Engineer: The target is the bacterial transcriptional regulator MntR, with this sequence: MLTSTLEDYLEAIIILTKKNKKARIKDIGQHLKVKNPSVVSAVSTLIENGYARQKRYSHVELTQKGRIAAEQIHQKHKTIAKFLKDILKIDEHTAKKDACKIEHIISPQTYKKILLALEETER

The starting nanobody, numbered sequentially along its chain, is: EVQLVESGGGLVQPGGSLRLSCAASGFTFSPYTAAWFRQAPGKEREGVSGIRLITGRTYYADSVKGRFTISSDNAKNTVYLQMNSLRPEDTAVYYCARTFGYLAPILPPSSYDYWGKGTLVTVSS

This is the structural model for those sequences.
Amino acid sequence: MLTSTLEDYLEAIIILTKKNKKARIKDIGQHLKVKNPSVVSAVSTLIENGYARQKRYSHVELTQKGRIAAEQIHQKHKTIAKFLKDILKIDEHTAKKDACKIEHIISPQTYKKILLALEETER
Amino acid sequence: EVQLVESGGGLVQPGGSLRLSCAASGFTFSPYTAAWFRQAPGKEREGVSGIRLITGRTYYADSVKGRFTISSDNAKNTVYLQMNSLRPEDTAVYYCARTFGYLAPILPPSSYDYWGKGTLVTVSS
């Protein structure tokens, strides 16, 4: 079971990997606004649990297990943010900020209801 | 490693039916969107049908509505396309595709991260 903090690191890694084709320790730190020792500690935990491996030049690479987990977390973030913005009419900055917090605690039942609500607007 | 494997293609007469299967391996069961695409000779790959696996919401291209049915067996990590009332213009290589996003629209192939190698469906007299 991943902590909320480790989920944030997984999401940062997949975002940076898609954007820059690689995720470096310093870039993860800049993205999350944390210092490099905290990043190194979190990445070590992700490696120990089978979510990541470290490549040369301080690159962090997700394992298949890590990529699946990170994609699920990232999609939750995007979905919740869109619901807050488009359905509840919350401003974009607040919606993204709130989504970052909600994604770690939301039940599967609540998430499914959010998806159903968004699907109705696609008609 | 993620693999998508299509099966069920073949030669069938107009008006016939085929059922395509797409088995996925290398995923644990996860919330994602699955779709079927097809590419006829000399044409661009086009979206046929899709399903959002969490909600069960299905989508169909206008050209196949009423004739094709997409479904899933999440326990088997398999997605199906039941094709009825087949026509010669349905002749194509059919591909399954998957993505993690609910936001992926069915039509653009660029929305999909994982692809099978395809299975040929030929509809002719």
């Amino acid at each position: 079971m991943l902590t909320s903090t480790l989920e944030d690191y997984l999401e940062a890694i997949i975002i940076l990997t898609k954007k820059n084709k690689k995720a470096r320790i310093k870039d993860i730190g800049q993205h999350l606004k944390v210092k490099n020792p905290s990043v190194v500690s979190a990445v070590s935990t992700l490696i120990e649990n089978g979510y990541a491996r470290q490549k040369r030049y301080s690159h962090v690479e997700l394992t298949q297990k890590g990529r699946i987990a990170a994609e699920q977390i990232h999609q939750k973030h995007k979905t919740i943010a869109k619901f807050l913005k488009d359905i509840l009419k919350i401003d974009e900055h607040t919606a993204k900020k709130d989504a970052c917090k909600i994604e770690h605690i939301i039940s599967p039942q609540t998430y499914k209801k959010i998806l159903l609500a968004l699907e109705e607007t696609e008609r | 490693e993620v693999q998508l494997v299509e099966s069920g293609g073949g030669l069938v007469q107009p008006g016939g039916s085929l059922r395509l299967s797409c088995a996925a391996s290398g995923f644990t069961f996860s919330p994602y969107t699955a779709a079927w695409f097809r590419q006829a000779p000399g044409k661009e790959r086009e979206g046929v049908s899709g399903i959002r696996l969490i909600t069960g919401r299905t989508y169909y291209a206008d050209s196949v509505k009423g004739r094709f049915t997409i479904s899933s067996d999440n326990a088997k990590n398999t997605v199906y396309l039941q094709m009825n009332s087949l026509r010669p213009e349905d002749t194509a290589v059919y591909y399954c595709a998957r993505t993690f996003g609910y936001l992926a629209p069915i039509l653009p192939p660029s929305s999909y991260d994982y692809w099978g190698k395809g299975t040929l469906v030929t509809v002719s007299s």

Analyst: The structures and binding effects here are all model predictions, so experiments could show something different.

Engineer: What is the expected effect of R52->H, in the binder's CDR2?

Analyst: It is expected to diminish binding. R52 lies against the target's E119 and forms salt bridges with both E119 and E122. With histidine, the binder has no reliable pose. Histidine is shorter and mostly uncharged at neutral pH, so it probably cannot pair with those two acids. The starting design remains the baseline.

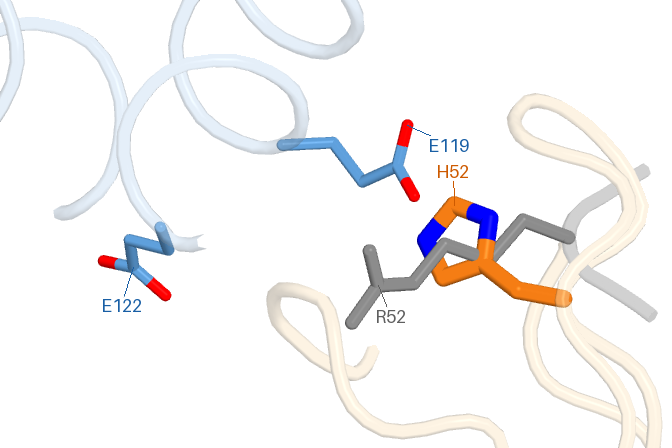
R52->H near the target's E119 and E122, with the old side chain in gray, the new one in orange and target residues in blue. Each close-up shows one of several predicted models, with close polar atoms joined by dashes; the description keeps to bonds found in a majority of the models.

Engineer: If Y102->R in CDR3 were the only difference from the baseline, would binding remain the same?

Analyst: No, it is predicted to decrease. The binder's Y102 rests against the target's T79, L115 and L118, and with arginine the placement of the binder becomes uncertain. A long, charged side chain may sit badly beside those leucines. The tyrosine stays.

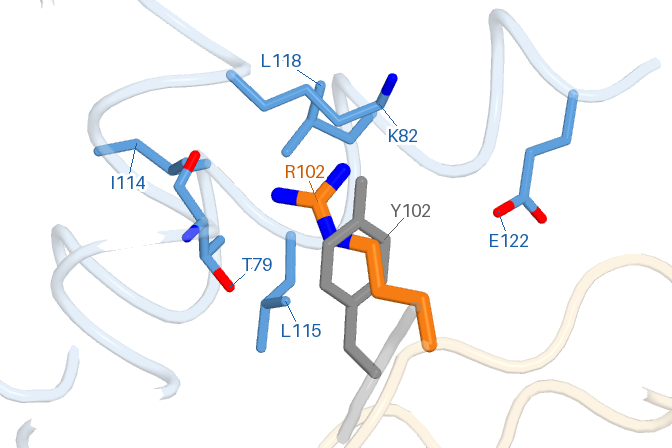
Y102->R laid onto the earlier design's pose, with the target's T79, K82, L115 and L118 among the residues drawn.

Engineer: Is binding better after G26->N in CDR1, or not?

Analyst: Not better; the prediction is about the same. The binder's G26 makes a backbone hydrogen bond to the target's Q64, whereas asparagine only grazes that residue. The bond therefore seems to matter little, and the baseline keeps its glycine.

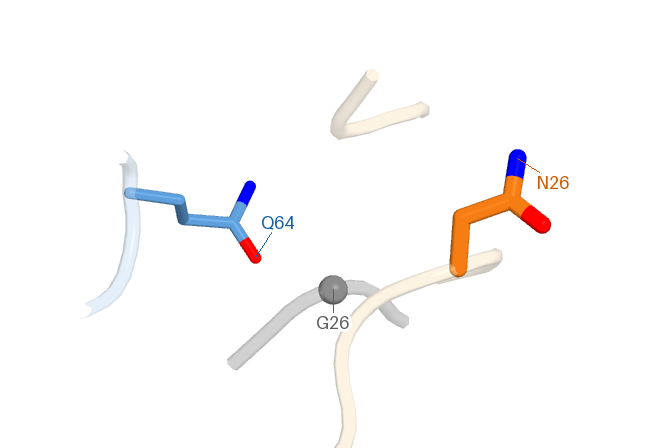
G26->N beside the target's Q64.

Engineer: Does the binder hold the target better with R52->S?

Analyst: No, predicted binding is worse. Arginine's salt bridges to the target's E119 and E122 give way to a complex with no dependable arrangement. Serine is small and neutral, so, like histidine, it presumably lacks the reach and charge this acidic patch favors. R52 stays.

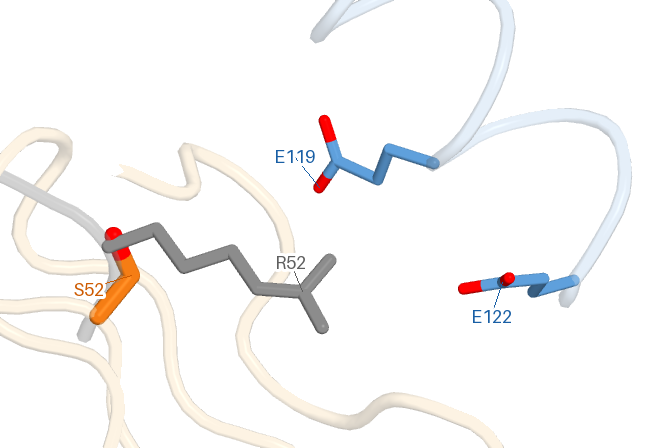
R52->S with the target's E119 and E122.

Engineer: Could Y114->Q, at the end of the binder's CDR3, boost binding?

Analyst: No, it is predicted to reduce binding. The tyrosine only brushes the target's R67, yet glutamine leaves the binder without a settled pose. So faint a contact does not explain the loss. The ring may help support the CDR3 loop, but that is a guess. The baseline is unchanged.

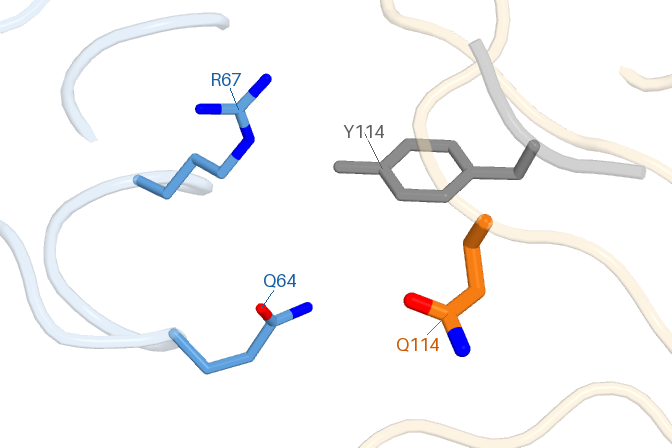
Y114->Q near the target's Q64 and R67.

Engineer: Suppose F29->S in CDR1 and Y102->N in CDR3 were both present. Would this become a poorer binder?

Analyst: No, it is predicted to be a better one. Neither phenylalanine nor serine at binder position 29 makes steady contact with the target in this comparison. At 102, tyrosine's packing on the target's T79, L115 and L118 is exchanged for asparagine's hydrogen bond to the target's Y111, with contact to L115 retained.

A compact amide can donate and accept hydrogen bonds, which may suit this partly polar surface. The changes come together, though, so neither can be given the credit. Both go into the new baseline.

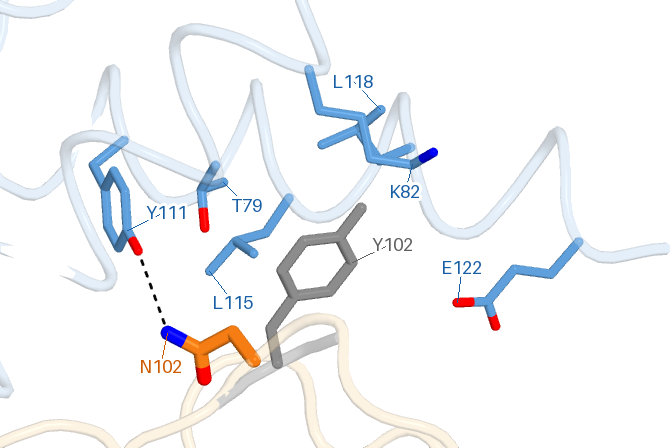
Y102->N with target residues including T79, Y111, L115 and L118.

Engineer: What effect is expected from Y32->E in CDR1?

Analyst: It is expected to enhance binding. The binder's Y32 makes only glancing contact with the target's Q72. Glutamate instead lies against the target's Y111 and hydrogen bonds to it, a natural pairing of a carboxylate with a tyrosine hydroxyl. The binder's L103 loses its packing on the target's T79, but the new bond appears to outweigh that. E32 joins the baseline.

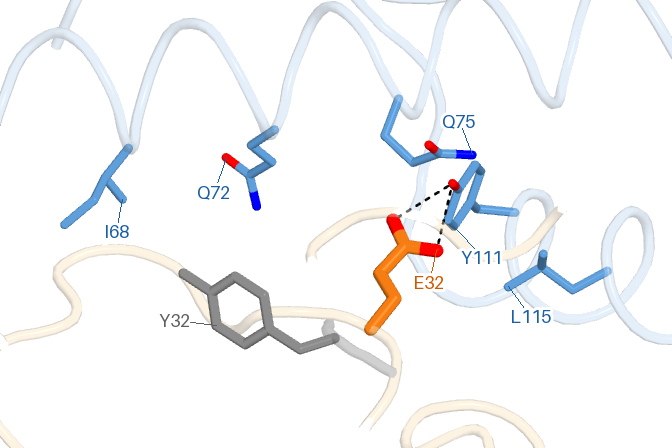
Y32->E with target residues including Q72, Q75 and Y111.

Engineer: If F100->S and L103->Y, both in CDR3, were the only differences from the baseline, would binding hold steady?

Analyst: No, it is predicted to fall sharply. The binder's F100 covers the target's I68, E71 and Q72, while L103 leans on the target's K78 and K82. The variant has no trustworthy pose. Serine gives up a broad nonpolar surface, and tyrosine may crowd the space that leucine fills, but the two effects cannot be separated. Neither change is kept.

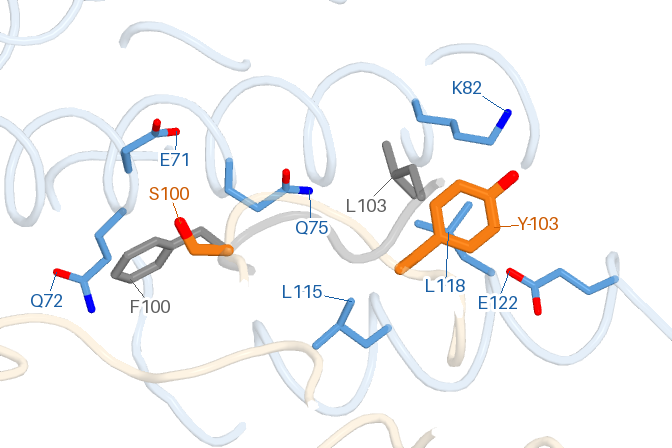
F100->S and L103->Y laid onto the earlier design's pose, with target residues including E71, Q72, Q75 and K82.

Engineer: Is binding better after N102->E, or not?

Analyst: It is predicted to be far worse. In the current baseline, the binder's N102 hydrogen bonds to the target's Q75, T79 and Y111, and packs against Q75 and L115. Glutamate retains only a light touch on Q75. It is longer, charged and normally unable to donate a hydrogen bond, so it probably cannot fit the same network. N102 stays.

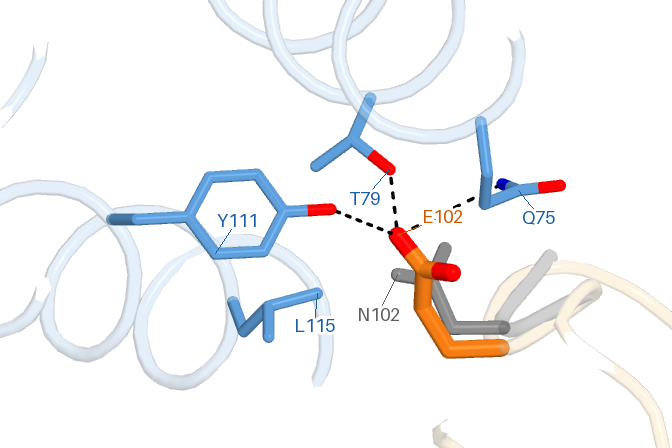
N102->E with the target's Q75, T79, Y111 and L115.

Engineer: Does the binder do better with G101->D in CDR3?

Analyst: Yes, predicted binding is better. Glycine and aspartate both just skim the target's Q75, so the contacts do not account for the gain. Aspartate might restrain a flexible loop, or benefit from the positive charge of the target's K78 in the neighborhood, though no salt bridge appears here. D101 is carried into the baseline.

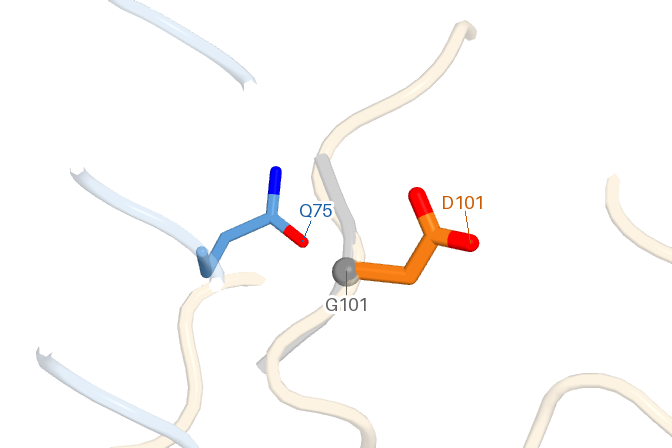
G101->D beside the target's Q75.

Engineer: Could N102->V strengthen binding?

Analyst: No, it is predicted to weaken it greatly. Valine keeps the packing on the target's Q75 and L115, but cannot make the hydrogen bonds to Q75 and T79 that asparagine has in this baseline.

Other contacts shift too. The binder's D101 gains packing on Q75 and a salt bridge to the target's K78, and the binder's L103 settles against K78. Meanwhile, the binder's R52 loses its packing and salt bridge with the target's E119. The new contacts apparently do not compensate, which suggests that asparagine's bonds help seat the whole binder. The baseline stands.

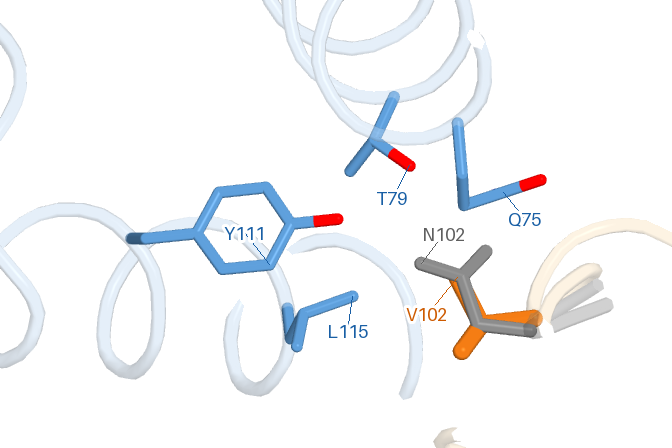
N102->V with the target's Q75, T79, Y111 and L115.

Engineer: Suppose D101->L were present. Would this be a poorer binder?

Analyst: Yes, a much poorer one in the prediction. Aspartate's slight contact with the target's Q75 becomes leucine's slight contact with Q75 and K78, and the binder's E32 gains packing on Q75. That hardly explains such a drop. A bulky, greasy side chain may be uncomfortable in these polar surroundings, where glycine is tolerated and aspartate preferred. D101 stays.

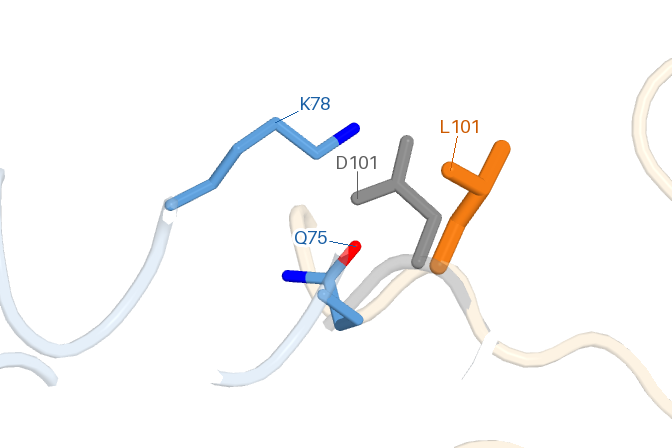
D101->L near the target's Q75 and K78.

Engineer: What is the expected effect of R52->H on the present baseline?

Analyst: It is expected to diminish binding severely. Arginine still lies on the target's E119 and bridges to E119 and E122, and with histidine the binder again finds no convincing position. The gains in CDR1 and CDR3 do not seem to make this charge pairing dispensable, so R52 is retained.

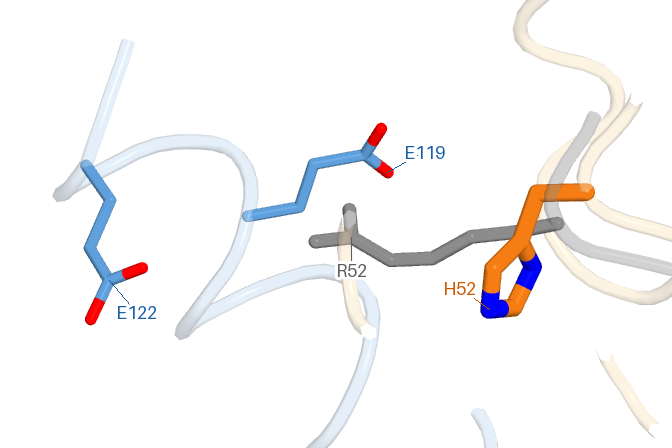
R52->H with the target's E119 and E122.

Engineer: If N102->L and D113->L, both in CDR3, were the only differences, would binding remain the same?

Analyst: No, a large decrease is predicted. The binder's N102 hydrogen bonds to the target's Q75 and T79, while its D113 sits close to the like charge of the target's E71. With the two leucines, the pose is unresolved.

Removing the acid could ease repulsion, but leucine at 102 cannot supply the hydrogen bonds. That echoes the valine result, although D113->L may contribute to the loss as well. Neither change is adopted.

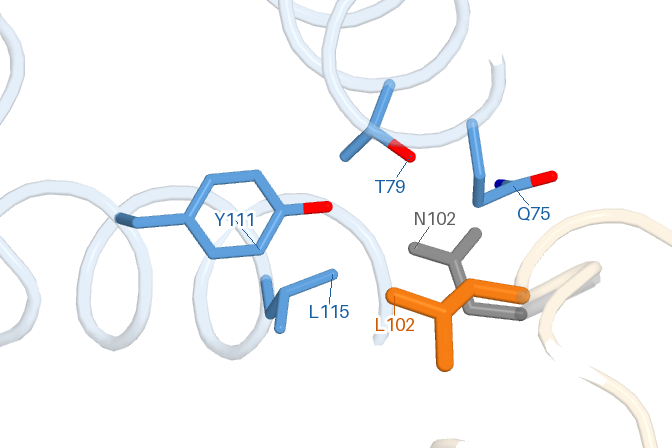
N102->L with the target's Q75, T79, Y111 and L115.

Engineer: Is binding better after T55->W in CDR2 together with F100->Y in CDR3, or not?

Analyst: No, the prediction is much worse. The binder's T55 nestles against the target's L115, L116 and E119 and hydrogen bonds to E119, while F100 lies over the target's I68, E71 and Q72. With both changed, no clear binding arrangement emerges. Tryptophan may be too large for threonine's place, and tyrosine adds a hydroxyl that needs room and a partner. Either could be responsible, and the baseline keeps T55 and F100.

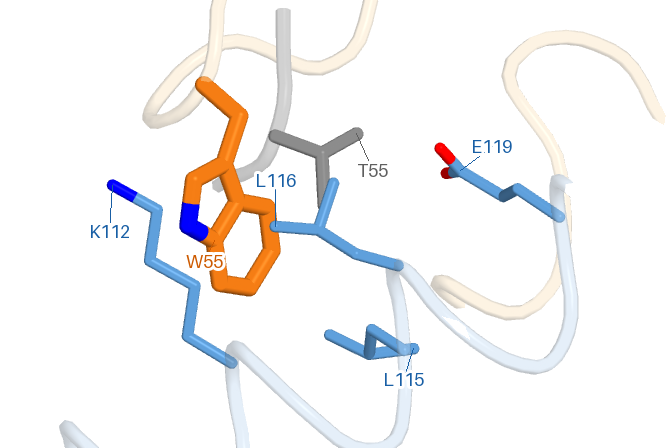
T55->W with the target's K112, L115, L116 and E119.

Engineer: Which design is best overall?

Analyst: The one carrying F29->S, Y32->E, G101->D and Y102->N. It is predicted to bind far better than the starting design, with a confidently modelled interface. Its sequence is: EVQLVESGGGLVQPGGSLRLSCAASGFTSSPETAAWFRQAPGKEREGVSGIRLITGRTYYADSVKGRFTISSDNAKNTVYLQMNSLRPEDTAVYYCARTFDNLAPILPPSSYDYWGKGTLVTVSS

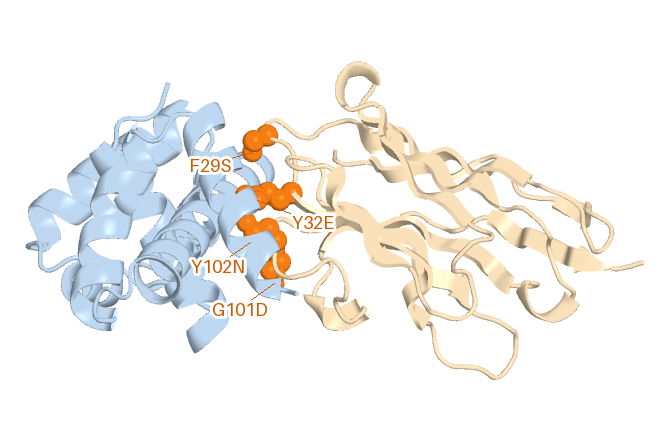
The whole final complex, with the target in pale blue, the binder in pale orange and the side chains that differ from the start as orange spheres.

Engineer: So what does this target want from a binder?

Analyst: The predictions favor a long, positive side chain at binder position 52, facing the target's acidic E119 and E122, where the binder's R57 also makes contact. At 102 they favor a compact, neutral amide that hydrogen bonds to the target's Q75 and T79. Glutamate at 32 supplies a partner for the target's Y111, and aspartate is preferred at 101, for less certain reasons.

Around these, the binder's I54 and T55 pack against the target's L115 and its neighbors, F100 covers the target's I68, E71 and Q72, and S29 now rests on Q72. T55 and F100 look worth keeping, though each is changed only as part of a pair. So does the binder's Y114, which hydrogen bonds to the target's E71 in the final design.

The predictions argue against shorter, neutral residues at binder position 52, charged or purely hydrophobic ones at 102, leucine at 101 and glutamine at 114. On this helical surface, they favor well-placed charges and hydrogen bonds over added hydrophobic bulk.